A 90-residue minibinder against an unannotated Lentimonas protein, mutation by mutation

The starting design is a small, mostly helical binder that sits on its target in two ways. Its second and third helices lie against the target's surface, and a short strand near its C-terminus pairs with a target strand. The target is an unannotated protein from an unclassified Lentimonas, and the stretch used here may be only one domain of it. Every structure and binding effect below is a computed prediction, plausible perhaps, but not a measurement.

Target sequence: MSPLNDLRKNMKKIITLITLFSIGLTCLASDEMEAEFEARFRTFIESGNVSMDALKEVWVYEDTPTKQFIGTQGNLEATISRGLDSLAIVEIYPMMAERIKKPMTIEGTEYVINLEPYKMLEIKYKNKIEGGSAGWSYVLGKSEDKLYMVGLKKQIKAE

Starting binder sequence: MKTEENKQFLLELLREVLERSKDDEYKRASAEFYIDVVKQADYVEIDKRDEKIEFAAEEFGVSEEDAEDLVVLAFAAEAFGSGPWFDLPN

This is the structural model for those sequences.
């Protein structure tokens, strides 16, 4: 075998190995991103604090309609008081993904989701009744390689 | 049950939540927001309402009136695509 053929063969192996590492790194980064959010959300709940500064650690709420902001803030406070049992980050059901991205009119203004939906955060409250459970679900989106709960933003109409 | 009939019924229930929530800023805000959401919803289901109210009252240690408000908000949240949910015991 000529030295040139050996070099080409080795280059193909190196390119294949780099591709496999890139795929593996992407999977690991996704798992790390989810684990990072779960830890950050637990820290937020443990803080017992739903101030605007605390909320920005887990939620991109800027330009979200005021009533949705207030309602979500109260719901997170209720999560703190009831106690968090478990977290899961799960795939968005396809029909739900369509609903989530659909523009909506709130108090006369059109809004859309402010981050591309990634997955759903499902939380369970601490459970008193055997066999039953209750909780809350939130849409997660990605911002600069970190996950956040999504909010809404005003849609600018093109005429 | 037709979606439009469910939608109108849920809107009536949400307006009742709003009337009962004079001293609860979070509940009022949620009810007002979900009224707009439900008006535009393509899909509304109201299932096992009475069972969910009984469960929520016991689980959270609240009155059946407060439990009803939570259950109504959960139906509206399901139409939105995120929010409160309940799984009843078998």

On binder helix 2, Ala29 and Phe33 sit over target Lys67, with Phe33 also reaching Gln68 and Ile106. Glu32 forms a salt bridge with target Lys67, Asp36 hydrogen-bonds to the backbone of target Glu107, and Gln40 does the same with target Thr105. On helix 3, Phe55, Glu58, Glu59 and Phe60 cover target residues including Arg82, Ile129 and Ala134. At the C-terminal end, Gly83, Trp85 and Asp87 pair backbone to backbone with target Ser137, Gly135 and Ser133, while the Trp85 side chain covers target residues 133 to 136 and Lys124. Each variant below is built on the parent, meaning the best design so far.

The first variant is Q40I. In the parent, Gln40 rests against target Met104 and Thr105, and its side chain hydrogen-bonds to the Thr105 backbone. What Q40I is predicted to do to binding, relative to the parent, is reduce it, and by a wide margin. Ile40 makes only slight contact with target Lys102, and Asp36 also loses its contacts with target Ile106 and Glu107. The likely reason is that isoleucine cannot make the hydrogen bond that glutamine made. The parent is still the starting design.

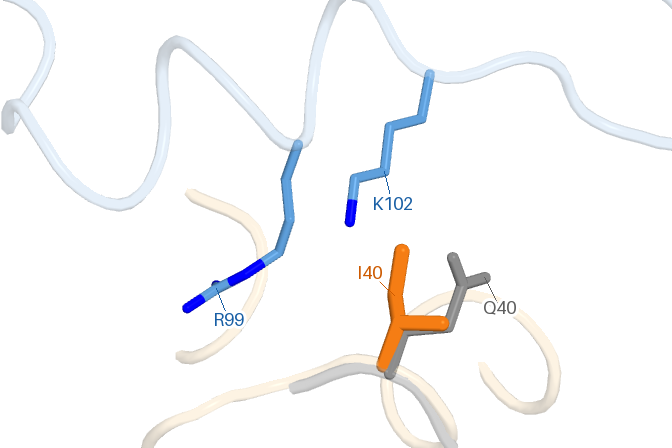
Q40I with the old binder laid onto the new pose, old side chain gray, new one orange, and target Arg99 and Lys102 in blue. Throughout, dashed lines are the polar contacts of just the one model drawn; the description keeps to bonds found in a majority of the models.

Next comes a double variant, V37I with Q40V. Val37 has only marginal contact with target Met104, while Gln40 holds Met104 and the Thr105 backbone as before. The binder bearing both mutations is predicted to engage the target far less tightly than the parent does. Ile37 does gain a firmer contact with target Met104, but Val40 is left with a glancing touch on Lys102, and Asp36 again loses its contacts. Valine, like isoleucine, has no polar group to replace the lost hydrogen bond, which probably matters here, though the pair doesn't separate the two mutations. The parent is unchanged.

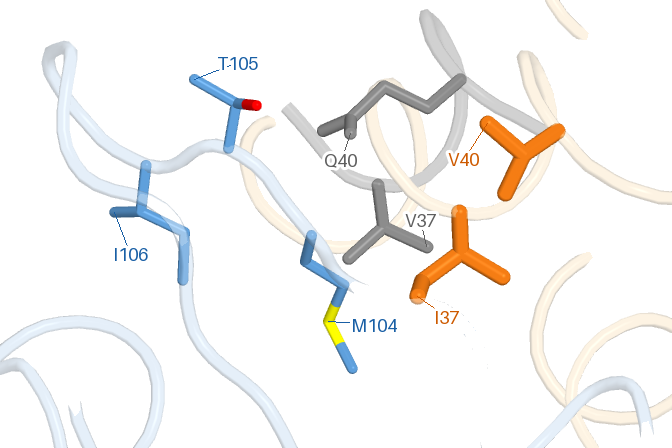
V37I and Q40V, with target Met104, Thr105 and Ile106.

F60M moves to helix 3. Phe60 lies against target Arg82, Tyr125 and Ala134. Relative to the parent, F60M seems to favor complex formation with the target, a plain predicted gain. Met60 keeps Arg82 and Tyr125, gives up Ala134, and its backbone now hydrogen-bonds to Arg82. That extra bond may help, but Asp36 loses its contacts with target Ile106 and Glu107 in the same model, so the contacts don't fully explain the gain. F60M is carried forward, and the parent now has Met60.

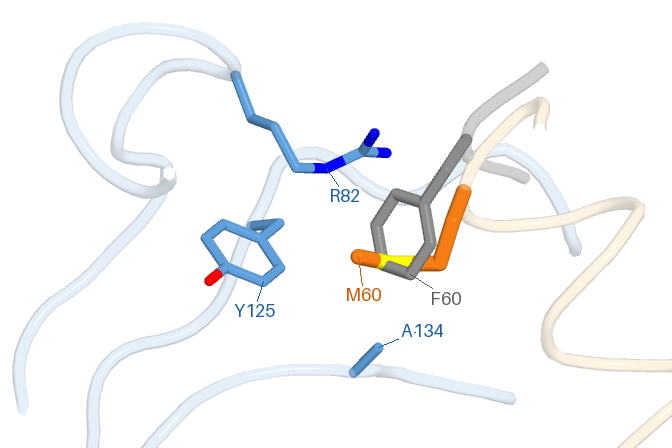
F60M, with target Arg82, Tyr125 and Ala134.

The next variant combines M60F, which puts the original phenylalanine back, with W85S. Met60 has the contacts just described. Trp85 covers target Lys124 and residues 133 to 137, pairs with the Gly135 backbone, and hydrogen-bonds to the backbone of Trp136. For the binder in complex with the target, this double variant is predicted to be a strongly affinity-reducing change. Phe60 regains Ala134, but Ser85 keeps only the backbone pairing with Gly135. Losing the broad aromatic surface of tryptophan plausibly accounts for much of the drop, though reverting position 60 may add to it. The Met60 parent stays.

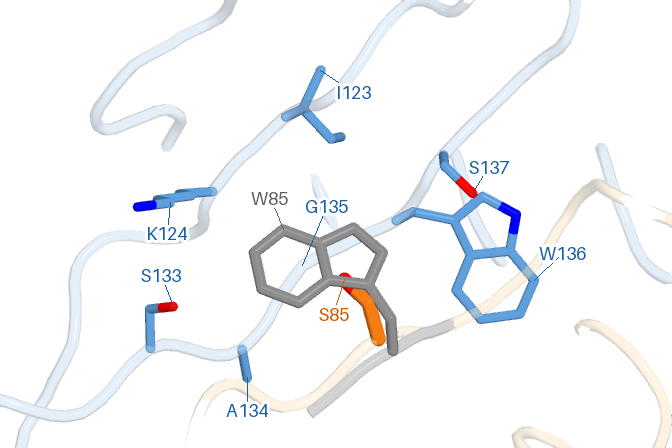
W85S, with target Ile123, Lys124, Ser133, Ala134, Gly135, Trp136 and Ser137.

D42I and F80H are made together. Asp42, in a loop, forms a salt bridge with target Lys102; Phe80, on helix 4, sits against target Met104. After D42I and F80H, the binder is predicted to hold on to the target much more loosely than the parent does. The model doesn't settle on a reliable placement, so there are no new contacts to read. Isoleucine has no charge to offer Lys102, and histidine is more polar than phenylalanine beside Met104; either could contribute, and the pair can't say which does. The parent stays as it was.

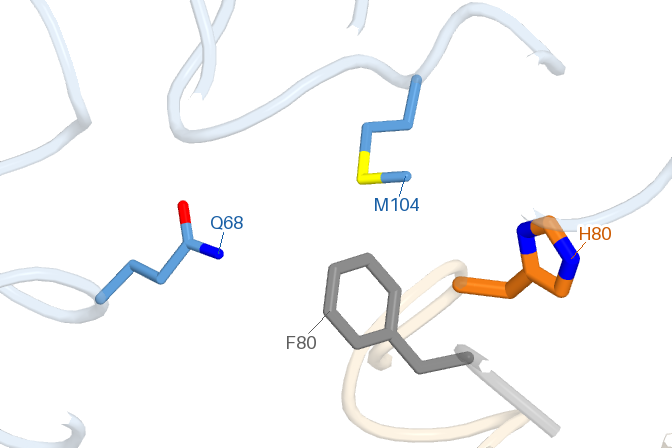
F80H laid onto the earlier design's pose, with target Gln68 and Met104.

A29E and F33M change two nearby residues on helix 2. Ala29 touches target Lys67 and Ile70, and Phe33 covers Lys67, Gln68, Ile106 and Leu152. The predicted change in binding for A29E with F33M is a decrease, a plain one. Glu29 has only weak contact with Lys67, Gln68, Ile106 and Glu107, and Met33 grazes Met104. Tyr26 also loses its contacts with target Ile70 and Gly74 and its hydrogen bond to Glu77. The loss of the Phe33 aromatic surface is a reasonable suspect, but the two mutations aren't separated. The parent is unchanged.

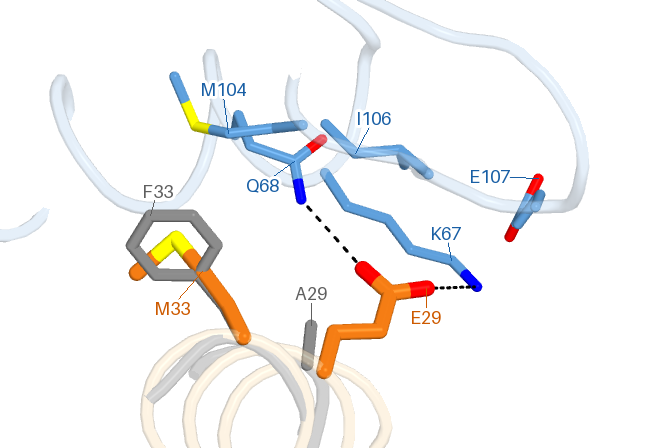
A29E and F33M with the old binder laid onto the new pose, with target Lys67, Gln68, Met104, Ile106 and Glu107.

G83Q falls in the loop just before the binder's strand. Gly83 has no side chain and meets target Ser137 through backbone hydrogen bonds. What G83Q is expected to do to binding, relative to the parent, is reduce it sharply. Gln83 still has a backbone hydrogen bond to Ser137, but the paired backbone contact is gone, and so are the backbone hydrogen bonds that Met60 and Glu78 made to the target. The likely problem is size: glutamine brings bulk to a spot where glycine has none. The parent keeps Gly83.

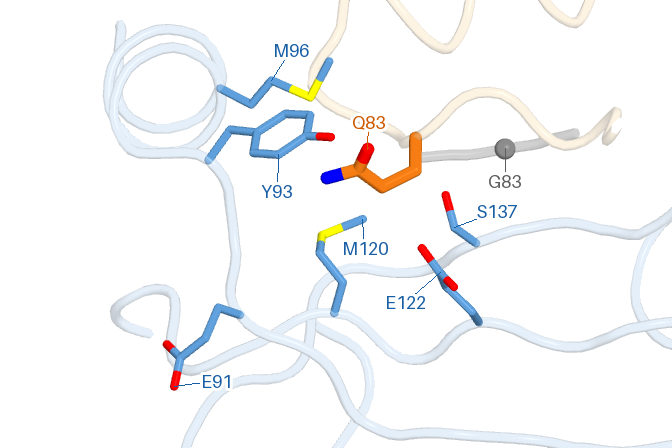
G83Q with the old binder laid onto the new pose, with target Glu91, Tyr93, Met96, Met120, Glu122 and Ser137.

F33I and W85I replace two aromatic residues at once. Phe33 lies over target Lys67, Gln68, Ile106 and Leu152, and Trp85 over Lys124 and residues 133 to 137. The binder bearing both mutations is modelled as engaging the target far less tightly than the parent does. Ile33 keeps everything but Leu152. Ile85 keeps the Gly135 pairing and its contacts with Trp136 and Ser137, and adds Glu122, but loses Lys124, Ser133 and Ala134. Isoleucine lacks the aromatic surface of either residue it replaces, which is the probable cause, without a clear split between the two sites. The parent stays.

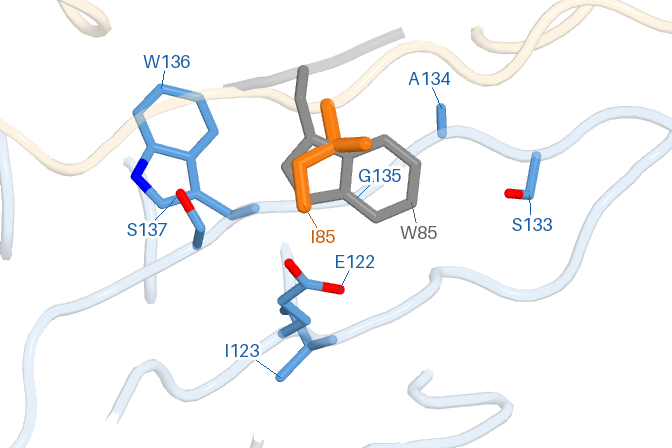
W85I, with target Glu122, Ile123, Ser133, Ala134, Gly135, Trp136 and Ser137.

A29Q is a single mutation at a site seen earlier. Ala29 touches target Lys67 and Ile70. Relative to the parent, A29Q seems to leave predicted complex formation with the target unaffected. Gln29 reaches the same two residues, so this position apparently accepts a longer, uncharged polar side chain without gaining from it. The parent keeps Ala29.

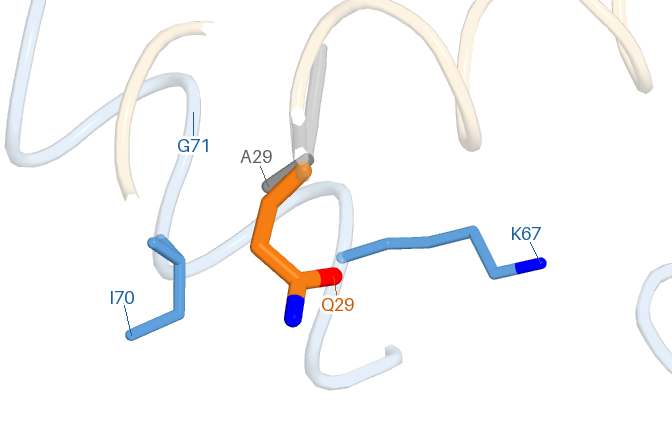
A29Q, with target Lys67, Ile70 and Gly71.

F33R puts a positive charge where Phe33 covers target Lys67, Gln68, Ile106 and Leu152. For the binder in complex with the target, F33R is predicted to be a severely affinity-reducing change. The model gives no dependable placement, so the new contacts can't be described. Like charges repel, and an arginine near Lys67 in place of an aromatic ring is a sensible explanation. The parent is unchanged.

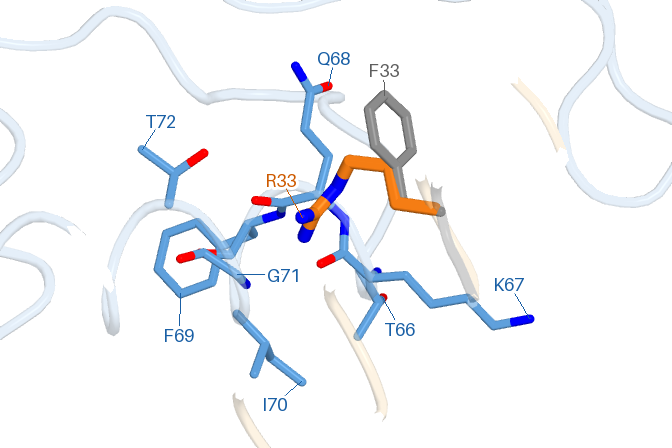
F33R laid onto the earlier design's pose, with target Thr66, Lys67, Gln68, Phe69, Ile70, Gly71 and Thr72.

Y26D lies on the same helix, a few residues before Ala29. Tyr26 touches target Ile70, Gly74 and Glu77, and hydrogen-bonds to Glu77. After Y26D, the binder is predicted to hold on to the target about as tightly as the parent does. Asp26 keeps only Gly74, and Phe33 loses Lys67, while Asp36 and Ser82 each gain a hydrogen bond to the target's backbone. Those gains may offset the losses. The parent keeps Tyr26.

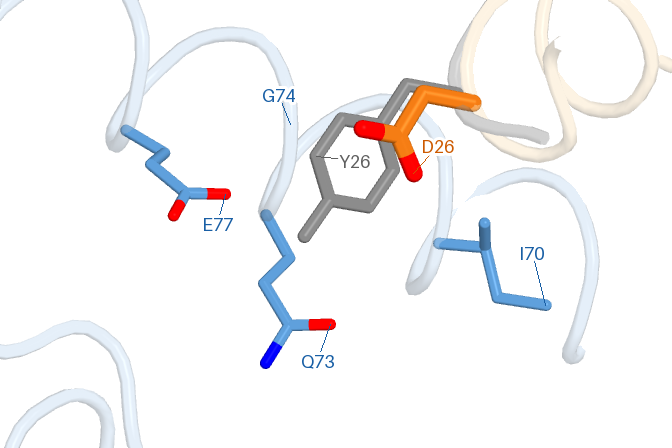
Y26D, with target Ile70, Gln73, Gly74 and Glu77.

E78M and G83Y come together. Glu78, on helix 4, has a backbone hydrogen bond to target Arg99, and Gly83 meets Ser137 through its backbone. The predicted change in binding for this pair is a decrease, and a large one. Met78 only brushes target Met96. Tyr83 touches Met96 and Ser137 and retains the paired backbone contact, so losing that pairing can't explain this result. Bulk at position 83 remains the simplest reading, with E78M as a possible contributor. The parent stays.

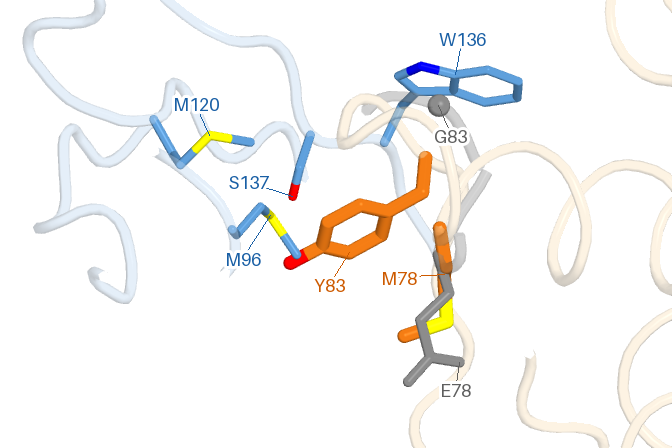
E78M and G83Y, with target Met96, Met120, Trp136 and Ser137.

S82D is right next to Gly83 in the loop. Ser82 makes light contact with target Ser137, Tyr138 and Val139. What S82D is predicted to do to binding, relative to the parent, is essentially nothing. Asp82 rests more firmly on Tyr138, and Trp85 trades its hydrogen bond to the Trp136 backbone for one to Ser137. This lightly engaged position seems to tolerate the added charge. The parent keeps Ser82.

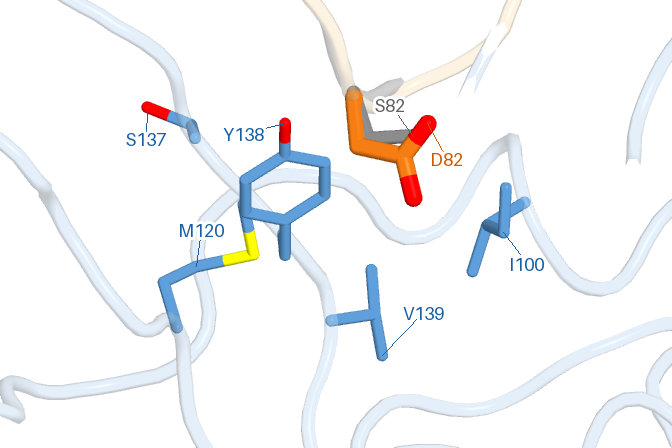
S82D, with target Ile100, Met120, Ser137, Tyr138 and Val139.

F86Y and L88V change the C-terminal stretch. Phe86 sits against target Ala134, and Leu88 lightly touches Gly131 and Gly132. The binder bearing both mutations is predicted to engage the target more tightly than the parent does, a plain gain. Tyr86 keeps Ala134 and Val88 keeps its light touch, while Asp36 regains Ile106 and the Glu107 backbone. The direct contacts at the two sites hardly differ, so they don't explain the gain or say which mutation matters. Both are carried forward, giving a parent with Met60, Tyr86 and Val88.

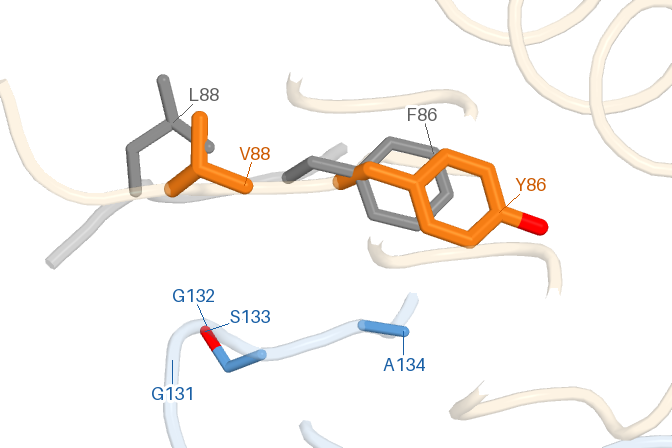
F86Y and L88V, with target Gly131, Gly132, Ser133 and Ala134.

D36E lengthens an acidic side chain. Asp36 touches target Ile106 and hydrogen-bonds to the Glu107 backbone. Relative to the parent, D36E seems to leave predicted complex formation with the target unaffected. Glu36 just reaches Thr105 and loses the hydrogen bond, while Phe33 and Val37 gain Met104 and Phe80 gains Gln68. Those new contacts may compensate. The parent keeps Asp36.

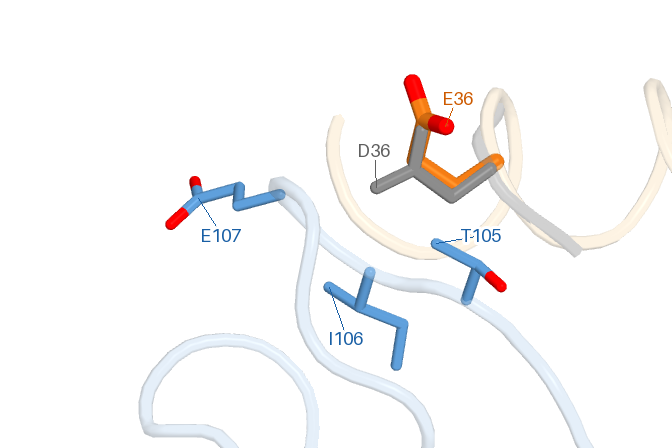
D36E, with target Thr105, Ile106 and Glu107.

S63D is in a loop where Ser63 has no steady contact with the target. For the binder in complex with the target, S63D is predicted to be an affinity-neutral change. Asp63 has no steady contact either, which fits the lack of effect. The parent keeps Ser63.

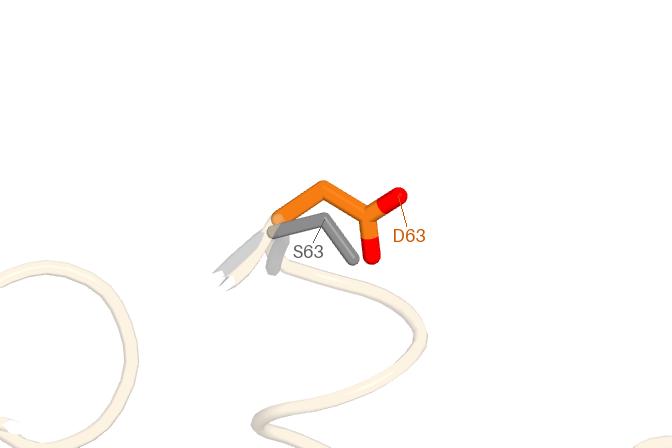
S63D, with no target residue close enough to be drawn.

D36N and G83P are also made as a pair. Asp36 has its contacts with target Ile106 and Glu107, and Gly83 its backbone pairing with Ser137. After D36N and G83P, the binder is predicted to hold on to the target far more loosely than the parent does. No trustworthy placement comes out, so the contacts can't be compared. Proline, like the other replacements at position 83, adds bulk where glycine has none, which may well be the problem, but a contribution from D36N isn't excluded. The parent stands.

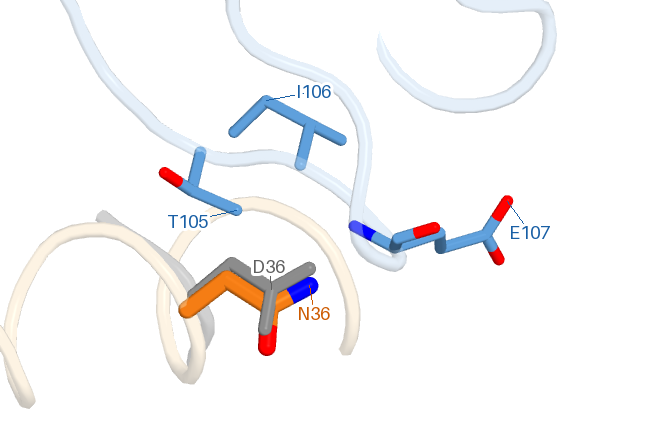
D36N laid onto the earlier design's pose, with target Thr105, Ile106 and Glu107.

The best design overall is therefore the one carrying F60M, F86Y and L88V, predicted to bind better than the starting design.

Final binder sequence: MKTEENKQFLLELLREVLERSKDDEYKRASAEFYIDVVKQADYVEIDKRDEKIEFAAEEMGVSEEDAEDLVVLAFAAEAFGSGPWYDVPN

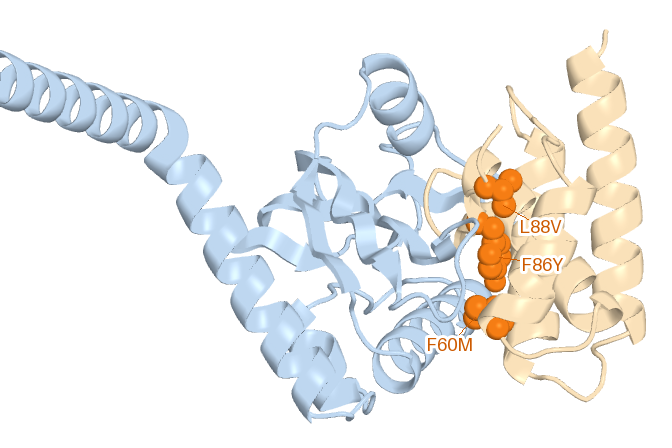
The whole final complex, target pale blue and binder pale orange, with the side chains that differ from the start as orange spheres.

So what does this target want from a binder? The predictions favor an aromatic residue at position 33, over target Lys67, Gln68 and Ile106. Arginine alone is very costly there, and methionine and isoleucine both appear in losing pairs. They also favor tryptophan at 85, covering target residues 133 to 136, although both replacements were tried alongside other mutations. Position 40 favors a side chain that can hydrogen-bond to the Thr105 backbone, as glutamine does; isoleucine alone fares badly, and valine does so in a pair. Position 83 favors glycine: glutamine alone is very costly, and tyrosine and proline do no better in pairs. At position 60, methionine is preferred to phenylalanine. Tyr86 with Val88 is favored as a pair, with the credit unassigned. Keeping Asp42 near Lys102 and Phe80 near Met104 looks prudent, but their only test changed both. Positions 26, 29, 36, 63 and 82 each tolerate at least one substitution, so they may offer room for other needs, though Glu29 and Asn36 do turn up in losing pairs. Above all, the predictions advise against a positive charge near Lys67 at position 33, greasy side chains in place of Gln40, and added bulk at Gly83.